# An antibody Fv against a winged helix-turn-helix protein

The starting design was an antibody Fv, its heavy chain (HC) and light chain (LC) set against two helices and the C-terminal tail of a winged helix-turn-helix domain-containing protein from Eubacteriales. All structures and binding outcomes here were computed, and none was checked by experiment.

Target sequence: MLNNNDYIILSSVRDKDNNLGLCKARGMTIDSLVDKSKLSTSTVRRSIKKLLDREFIDYGVRQINKNTFYVTEKGLMELKSVSKIIKIKGDNL

Starting design: VH: QVQLQQPGAEVVKPGASVRLSCKASGYTFTNFNINWVKQRPGQGLEWIGNIYPGNGNTNHNEKFKSKATLTADTSSSTAYMQLSSLTSDDSAVYYCARSLLVLTPFDYWGQGTTLTVSS VL: DVQMTQSPASLSVSVGETVTITCRASENVYENVAWYQQKQGKSPQLLVYAADNLAAGVPSRFSGSGSGTQYSLKINSLQSEDFGSYYCQHLLTLPFTFGSGTKLEIK

Predicted complex (target, then binder):
Amino acid sequence: MLNNNDYIILSSVRDKDNNLGLCKARGMTIDSLVDKSKLSTSTVRRSIKKLLDREFIDYGVRQINKNTFYVTEKGLMELKSVSKIIKIKGDNL
Amino acid sequence: QVQLQQPGAEVVKPGASVRLSCKASGYTFTNFNINWVKQRPGQGLEWIGNIYPGNGNTNHNEKFKSKATLTADTSSSTAYMQLSSLTSDDSAVYYCARSLLVLTPFDYWGQGTTLTVSS
Amino acid sequence: DVQMTQSPASLSVSVGETVTITCRASENVYENVAWYQQKQGKSPQLLVYAADNLAAGVPSRFSGSGSGTQYSLKINSLQSEDFGSYYCQHLLTLPFTFGSGTKLEIK
């Protein structure tokens, strides 16, 4: 299950016009994602691994020897569905 | 039942700092975010930021990043917002509200603290 | 920042009427919109989440709809307890901005 940091990072994958980064050609580097999300580099890298494993993001066109990332259709669907999760099973009763 | 308890009112002088509290009960405090929302008299709602008490992580509306410091005390199930360098523009009702994940709706709200900044 | 342009700012209506309040987001928010009701002197309460899901305990006369940049809250057969202010909020990216609000008054 994704945690808060994973969702912040997923929604922080933006293009250079600050729209959600749905285009492979306009992917975002880890350095830019660290800057945008305000999370540590190690946190961002761990979340990137989870998001890649879940196919919510994928590699974009490389930028000067740096990997970039964009949000997949599956990742977009996850963002659309997350606001429907209003409590954790077994919590508060 | 889920409750977020806030003091009803605070009165402070310009230039001072204040720490507003939000005491949670009826749920696992460390499993939900606490969001802070400002409402000036007769005005709309502004999201200030949030904290996840489970790890202390915070997110801010950039507008309030230098004004508000968000903390949580897990032993007392209490979230805090400190407002610094108070001016009359800071006079407002401040709500705390919980959300399960950072991108989820605010399902329970405190009753709000009315902050008055006057000399 | 995503802006939420809410309209109308106020509305005078009678009990039994049907009301629609709209919000336009400055960019696609992919149905990550919540609606809140705030009665005079009270804190906000969640009405609708994820654009069209009714929160627990909310009467069925309320409904939400929308996609892309256009979202609406509809109140069928308005009741006296429905008067107050209504706010939309997007929950896609930081900051989680609210609409400016709609005040619903008794005609």
């Amino acid at each position: 299950m994704l945690n808060n940091n994973d969702y912040i990072i997923l929604s922080s994958v933006r293009d250079k016009d600050n729209n959600l980064g749905l285009c492979k050609a306009r992917g975002m580097t880890i350095d830019s994602l660290v800057d945008k999300s305000k999370l540590s580099t190690s946190t961002v890298r761990r979340s990137i691994k989870k998001l890649l494993d879940r196919e919510f993001i994928d590699y974009g066109v490389r930028q000067i020897n740096k990997n970039t990332f964009y949000v997949t259709e599956k990742g977009l669907m996850e963002l659309k569905s997350v606001s429907k999760i209003i409590k954790i099973k077994g919590d508060n009763l | 039942q889920v409750q977020l308890q806030q003091p009803g009112a605070e009165v402070v002088k310009p230039g001072a700092s204040v720490r507003l509290s939000c005491k949670a009960s009826g749920y696992t405090f460390t499993n939900f975010n606490i969001n802070w929302v400002k409402q000036r008299p007769g005005q709309g709602l502004e999201w200030i930021g949030n904290i996840y008490p489970g790890n202390g992580n915070t997110n801010h509306n950039e507008k309030f990043k230098s004004k508000a410091t968000l903390t949580a005390d897990t032993s007392s199930s209490t979230a805090y917002m400190q407002l610094s360098s108070l001016t009359s523009d800071d006079s407002a009702v401040y709500y705390c509200a919980r959300s399960l994940l950072v991108l989820t709706p605010f399902d329970y709200w405190g009753q709000g603290t009315t902050l008055t900044v006057s000399s | 920042d995503v802006q939420m342009t809410q309209s109308p700012a106020s509305l005078s209506v009678s009990v039994g009427e049907t009301v629609t309040i709209t919000c336009r987001a400055s960019e696609n928010v992919y149905e990550n919109v919540a609606w809140y009701q705030q009665k005079q002197g009270k804190s906000p309460q969640l009405l609708v989440y994820a654009a069209d899901n009714l929160a627990a305990g909310v009467p069925s006369r309320f409904s939400g709809s929308g996609s892309g940049t256009q979202y609406s809250l509809k109140i069928n057969s308005l009741q006296s307890e429905d008067f107050g202010s209504y706010y939309c909020q997007h929950l896609l990216t930081l900051p989680f901005t609210f609409g400016s609000g709609t005040k619903l008054e008794i005609k």

Residues are numbered sequentially along each chain rather than by an antibody scheme, and those without HC or LC belong to the target.

CDR-H3 lay across the middle of the site, touching Asn4, Tyr7 and Ile8 on the N-terminal helix and Ile85 to Ile88 in the tail. CDR-H1 reached Asn4, Ile88 and Asp91. The LC met the C-terminal helix at Lys80, Ser83 and Lys84, and also touched Ile8, Arg14 and Leu20. Each trial altered the template, meaning the best design up to that point.

## The two helices

Trial 1 put tryptophan in place of HC Asn33, which hydrogen-bonded to Asn4. With this mutation in place, the binder was predicted to underperform the template by a wide margin. No reliable binding arrangement emerged. The large indole probably could not fit where a small amide had met its partner.

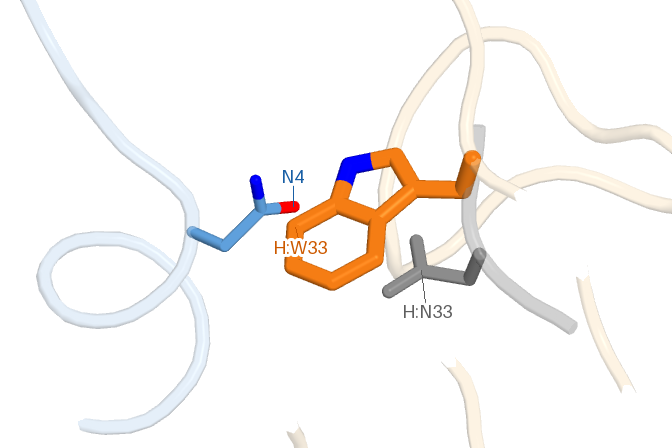
Tryptophan in place of HC Asn33 near Asn4, with the old side chain gray, the new one orange and target residues blue. Here and below, any dashes link polar atoms that lie close in one sampled model; the text counts only contacts that most of the models share.

Trial 2 placed aspartate at LC Asn32, a hydrogen-bond partner of Ser83. The binder was expected to bind far less tightly, and its position on the target became uncertain. Aspartate is almost the same shape as asparagine, so the likely cost was a negative charge in a partly enclosed spot.

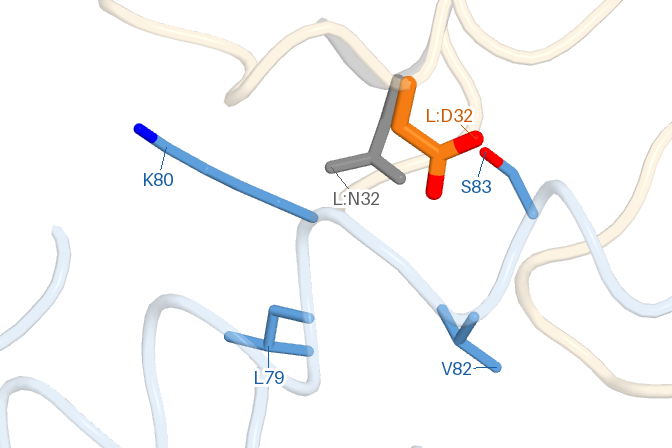
Aspartate in place of LC Asn32, with Leu79, Lys80, Val82 and Ser83.

Trial 3 combined isoleucine in place of HC Leu101, which rested against Tyr7, with leucine in place of LC Glu31, which formed a salt bridge with Lys80. Predicted affinity turned out essentially unchanged. HC Ile101 kept Tyr7 and also reached Asn4, while LC Leu31 made no lasting contact. The salt bridge seemed dispensable, although one mutation could have offset the other.

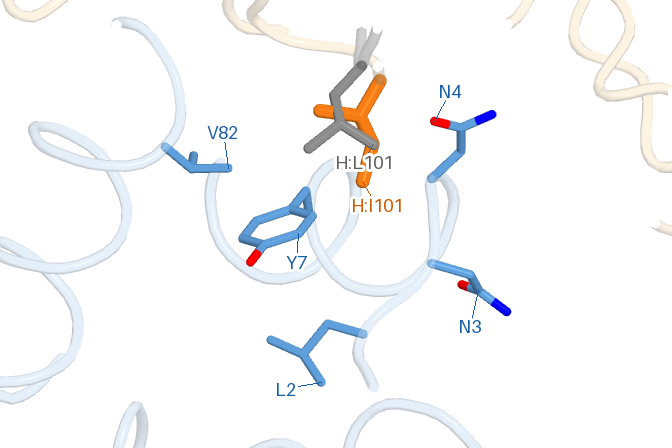
Isoleucine in place of HC Leu101, with Asn4, Tyr7 and Val82.

Trial 4 introduced isoleucine in place of HC Tyr52, which only grazed Asn4. The modelled binder roughly matched the template. HC Ile52 sat more fully against Asn4, but the hydrogen bond from HC Thr28 to Asp91 disappeared. Extra nonpolar contact with a polar amide may have been worth little.

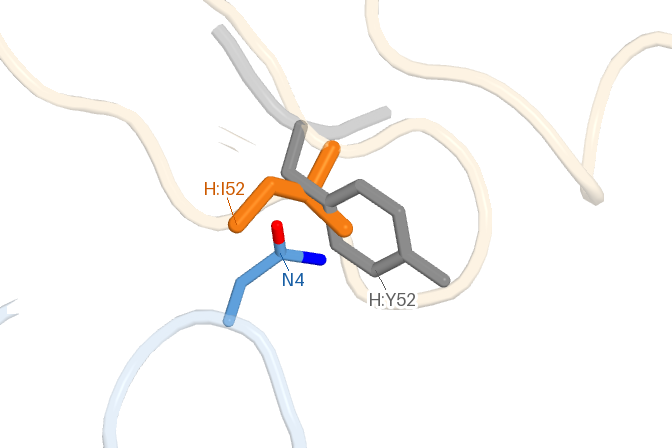
Isoleucine in place of HC Tyr52, beside Asn4.

## The edges of the site and the tail

Trial 5 put glutamate in place of LC Tyr30, whose ring lay against Leu20, Leu22, Leu76 and Lys80. The binder was expected to bind much more weakly, and no dependable complex was found. Even with a lysine nearby, a carboxylate was probably a poor neighbor for three leucines.

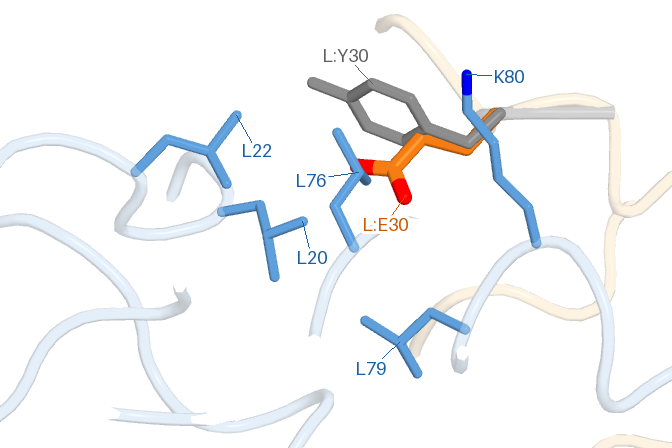
Glutamate in place of LC Tyr30, with Leu20, Leu22, Leu76 and Lys80.

Trial 6 placed serine at HC Arg98, which made only a glancing contact with Asn92. Computed affinity turned out far lower, with no settled placement on the target. So slight a contact does not explain the loss. An arginine at the base of CDR-H3 often braces the loop, and that may have been its role here.

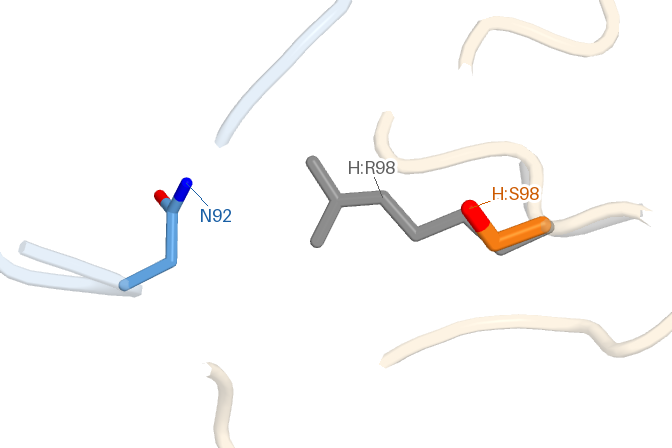
Serine in place of HC Arg98, near Asn92.

Trial 7 put arginine in place of LC Glu27, the salt-bridge partner of Arg14. The binder was predicted to fall well short of the template, and could not be positioned with confidence. Reversing the charge presumably turned attraction into repulsion, in a region that also held Lys16 and Lys36.

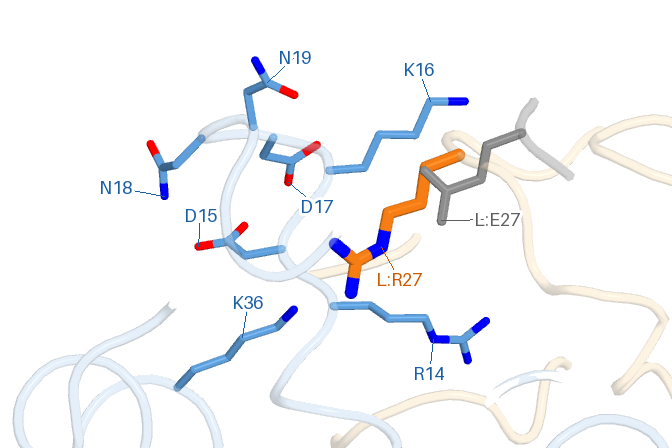
Arginine in place of LC Glu27, with Arg14, Lys16, Asn18 and Lys36.

Trial 8 introduced glutamine in place of HC Pro105, which leaned on Ile86. Much looser binding was expected, and the model offered no trustworthy arrangement. Proline supplies a compact nonpolar surface and restrains the backbone, and a flexible polar side chain probably gave up both benefits.

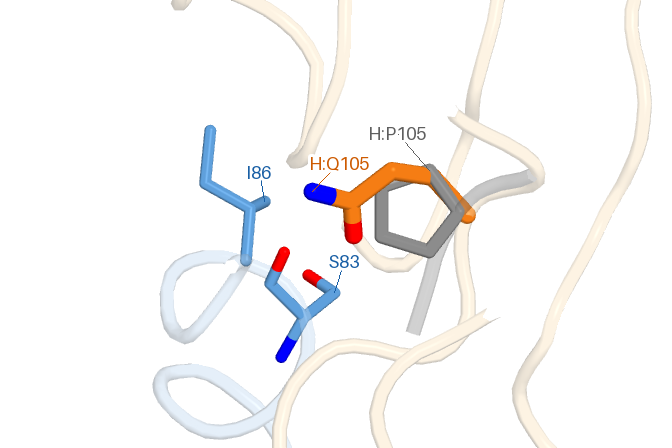
Glutamine in place of HC Pro105, with Ser83 and Ile86.

Trial 9 returned to LC Tyr30 and its leucine-rich patch, this time with asparagine. Predicted affinity came out about the same. LC Asn30 merely brushed Arg14, Leu79 and Lys80. Elsewhere, LC Asn28 gained a backbone hydrogen bond to Arg14 and LC Leu92 came against that residue, while LC Asn32 lost its bond to Ser83. The ring was apparently replaceable when neighbors compensated, which pointed to charge as the trouble with glutamate.

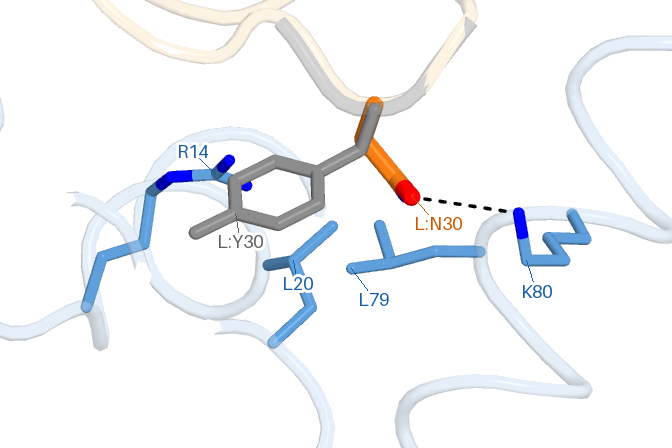
Asparagine in place of LC Tyr30, with Arg14, Leu20, Leu79 and Lys80.

## Where the C-terminal helix meets the tail

Trial 10 put lysine in place of LC Tyr49, a framework residue lying against Lys84 and Ile86. In the prediction, the binder performed far below the template and had no well-defined position. The mutation removed a broad contact surface and brought a positive charge near Lys84, either of which could have hurt.

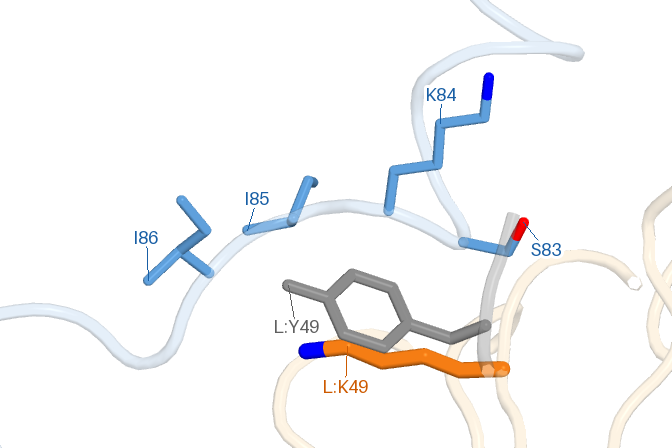
Lysine in place of LC Tyr49, with Ser83 through Ile86.

Trial 11 paired serine in place of HC Asn33, the partner of Asn4, with valine in place of LC Glu31, the partner of Lys80. The binder was expected to hold on far less tightly, and no convincing complex resulted. Since trial 3 had tolerated losing the salt bridge, suspicion fell on serine being too short to reach Asn4, but neither mutation was tried alone.

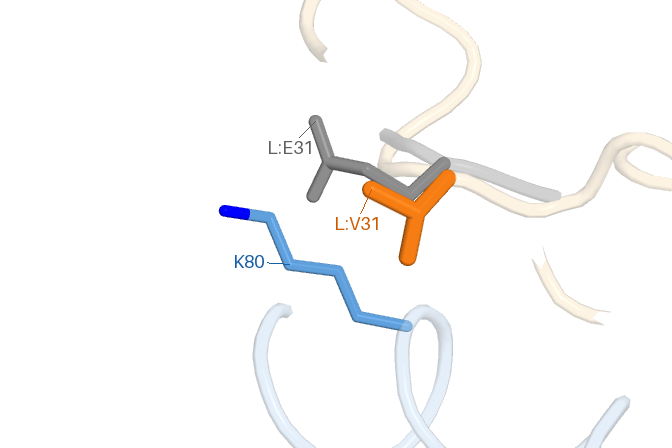
Valine in place of LC Glu31, near Lys80.

Trial 12 placed isoleucine at LC Ala50, which sat against Ser83 and Lys84. Modelled affinity turned out much lower, and the docking became unreliable. A methyl group already touching the helix probably left no room for a larger, branched side chain.

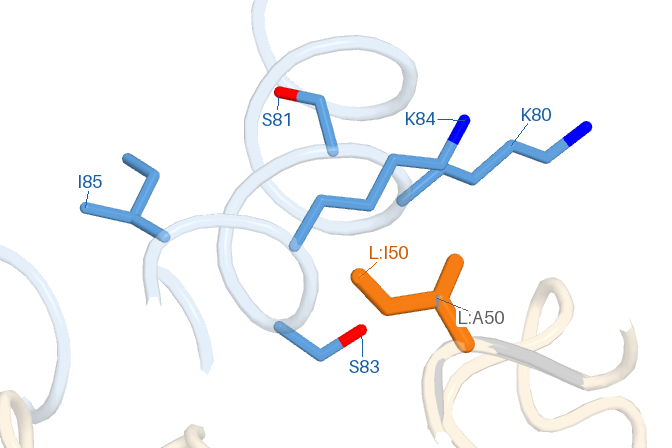
Isoleucine in place of LC Ala50, with Lys80, Ser83 and Lys84.

Trial 13 combined glutamate in place of HC Asp107, which scarcely reached Ile86, with phenylalanine in place of LC Tyr49, the ring against Lys84 and Ile86. The binder was predicted to trail the template badly, with no clear way of sitting on the target. The contacts do not explain this response to two conservative mutations. The longer acid may have disturbed the base of CDR-H3, or the tyrosine hydroxyl may have mattered.

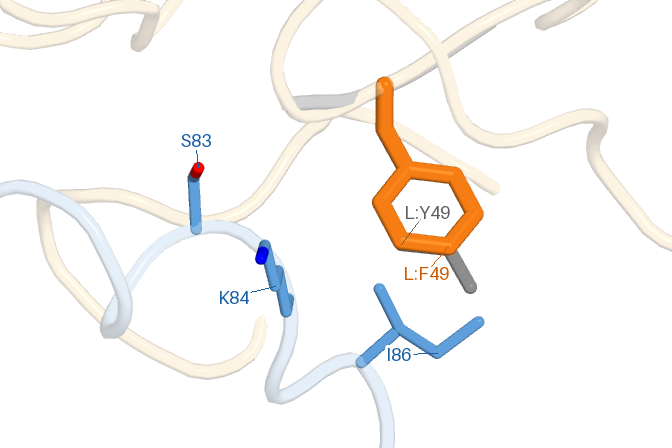
Phenylalanine in place of LC Tyr49, with Ser83, Lys84 and Ile86.

## CDR-H1 and the tail

Trial 14 put tyrosine in place of HC Phe32, whose ring touched Asp91. The binder was expected to bind more tightly, and it became the template. HC Tyr32 lay against Lys87 and Asp91 and hydrogen-bonded to both Asp91 and the backbone of Ile88. The added hydroxyl probably helped pin the tail while preserving the ring's contact.

Farther away, salt bridges appeared from LC Asp1 to Lys38 and from LC Glu27 to Lys36. LC Tyr30 gained a hydrogen bond to the Leu20 backbone, and LC Ala50 lost contact with Ser83. A small shift of the whole Fv may therefore have contributed.

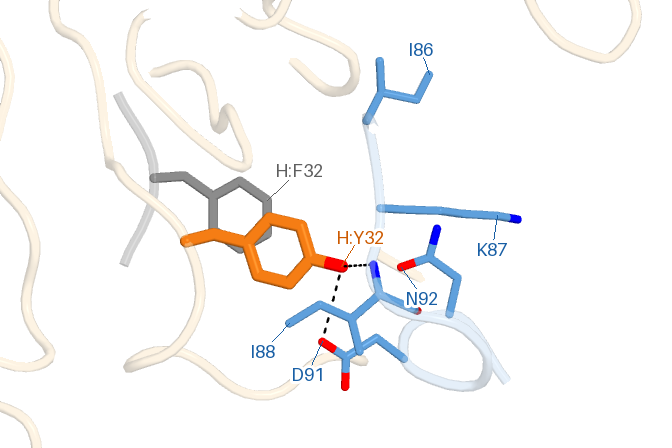
Tyrosine in place of HC Phe32, with Lys87, Ile88 and Asp91.

## The central loops against the helices

Trial 15 introduced lysine in place of HC Leu103, which now touched Tyr7, Leu79 and Ser83, and tyrosine in place of LC Leu94, which touched Ile8. Predicted affinity dropped steeply, and no credible complex was obtained. A charge buried between the helices or a ring crowding Ile8 could each have been responsible.

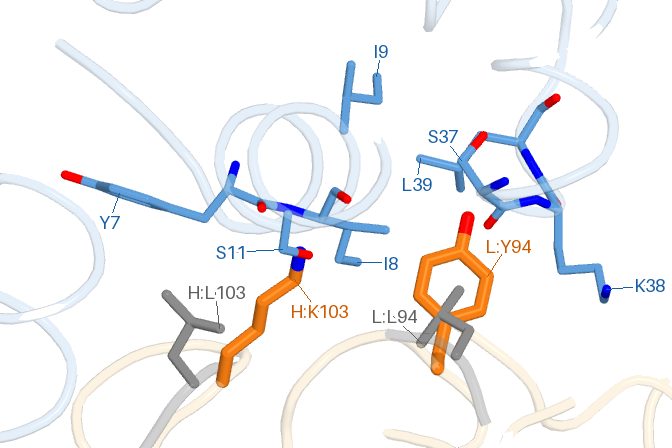
Lysine in place of HC Leu103 and tyrosine in place of LC Leu94, with Tyr7, Ile8 and Ser11.

Trial 16 placed glutamine at LC Asn32, which in this template only just reached Ser83. The computed binder was about level with the template. The longer amide formed a hydrogen bond to Ser83, apparently of little net value. Together with trial 2, this suggested that staying neutral mattered more here than making the bond.

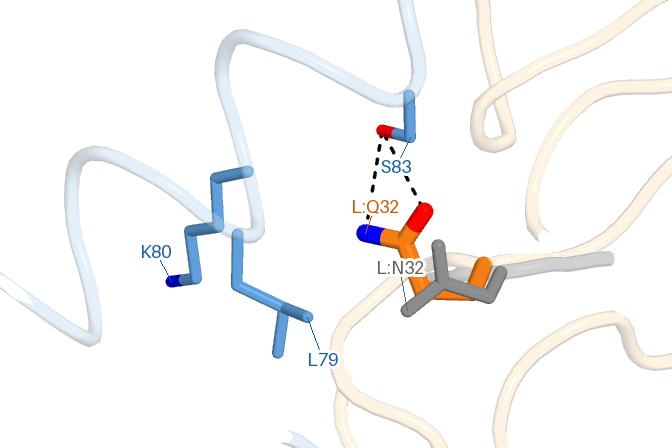
Glutamine in place of LC Asn32, with Leu79, Lys80 and Ser83.

Trial 17 put isoleucine in place of LC Leu92, which touched Ser11 and made a backbone hydrogen bond to it, and proline in place of LC Leu94, beside Ile8. Tighter binding was expected, and both mutations were carried into the template. The new residues kept the same contacts, so these do not explain the gain. Proline and a β-branched side chain both restrict the backbone and may have steadied CDR-L3, but their contributions were not separated.

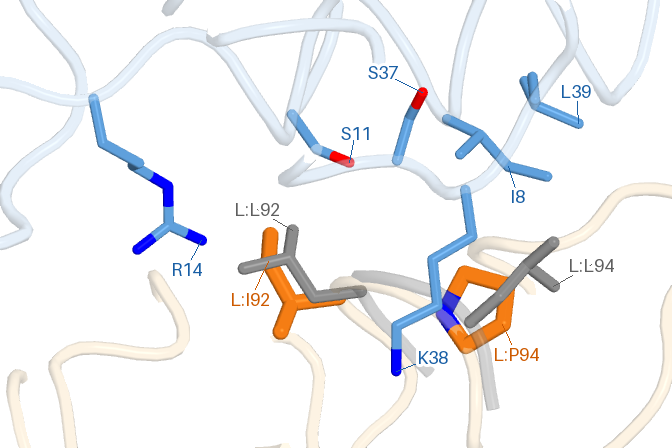
Isoleucine in place of LC Leu92 and proline in place of LC Leu94, with Ile8, Ser11 and Arg14.

Trial 18 introduced leucine in place of LC Thr93, which rested against Ser11. Predicted affinity turned out higher, and the mutation was kept. LC Leu93 covered Ile8 as well as Ser11. Meanwhile, LC Ile92 lost both its contact and its backbone hydrogen bond with Ser11, and HC Leu103 drew away from Leu79. Better nonpolar coverage of Ile8 probably outweighed those losses.

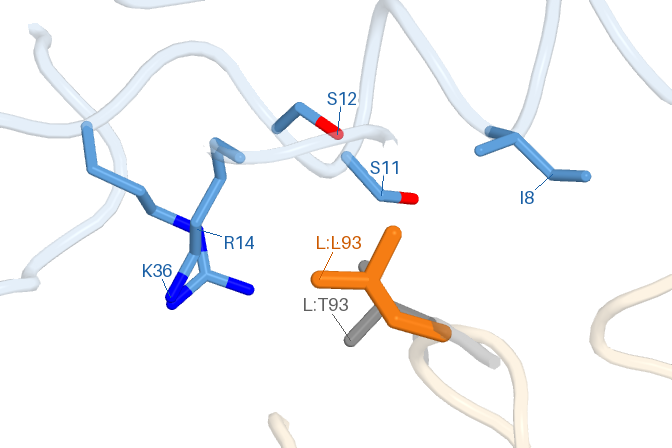
Leucine in place of LC Thr93, with Ile8, Ser11 and Ser12.

## The interface as a whole

The best design was the product of trial 18, carrying HC Tyr32 and LC Ile92, Leu93 and Pro94. It was predicted to bind far better than the starting design, with a confidently modelled interface.

Final design: VH: QVQLQQPGAEVVKPGASVRLSCKASGYTFTNYNINWVKQRPGQGLEWIGNIYPGNGNTNHNEKFKSKATLTADTSSSTAYMQLSSLTSDDSAVYYCARSLLVLTPFDYWGQGTTLTVSS VL: DVQMTQSPASLSVSVGETVTITCRASENVYENVAWYQQKQGKSPQLLVYAADNLAAGVPSRFSGSGSGTQYSLKINSLQSEDFGSYYCQHLILPPFTFGSGTKLEIK

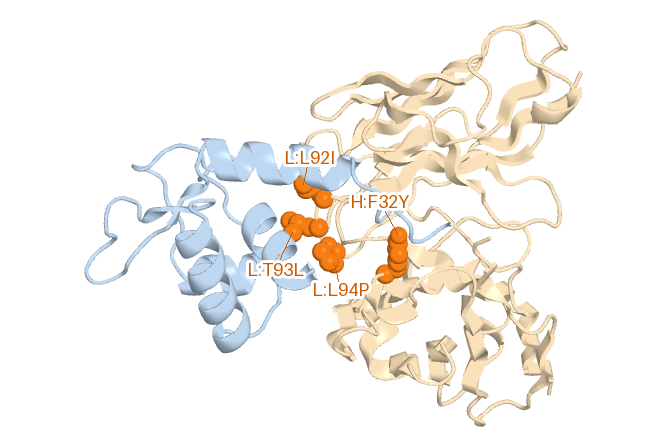
The final complex, with the target pale blue, the binder pale orange and the side chains that differ from the start as orange spheres.

The predictions favored a nonpolar center. Tyr7 and Ile8 were covered by the aliphatic side chains of HC residues 101 to 103 and by LC Leu93 and Pro94. Along the tail, HC Leu100 spanned Ile85 to Ile88, while HC Pro105 and LC Tyr49 met Ile86. LC position 50 appeared to need a small side chain against Lys84.

Around that center, the predictions favored well-placed polar groups: asparagine at HC 33 for Asn4, tyrosine at HC 32 for Asp91 and the Ile88 backbone, and an acid at LC 27 for Arg14. HC Arg98, which hydrogen-bonded to Asn92 in the final design, was also worth keeping. HC 52 and LC 30 and 32 each accepted a neutral alternative without gain.

The predictions argued against acids at LC 30 and 32, positive charges facing Arg14 or Lys84, extra bulk at HC 33 or LC 50, and glutamine in place of HC Pro105. Mutations that fared poorly only in pairs, including lysine at HC 103 and phenylalanine at LC 49, remained suspects to approach with caution.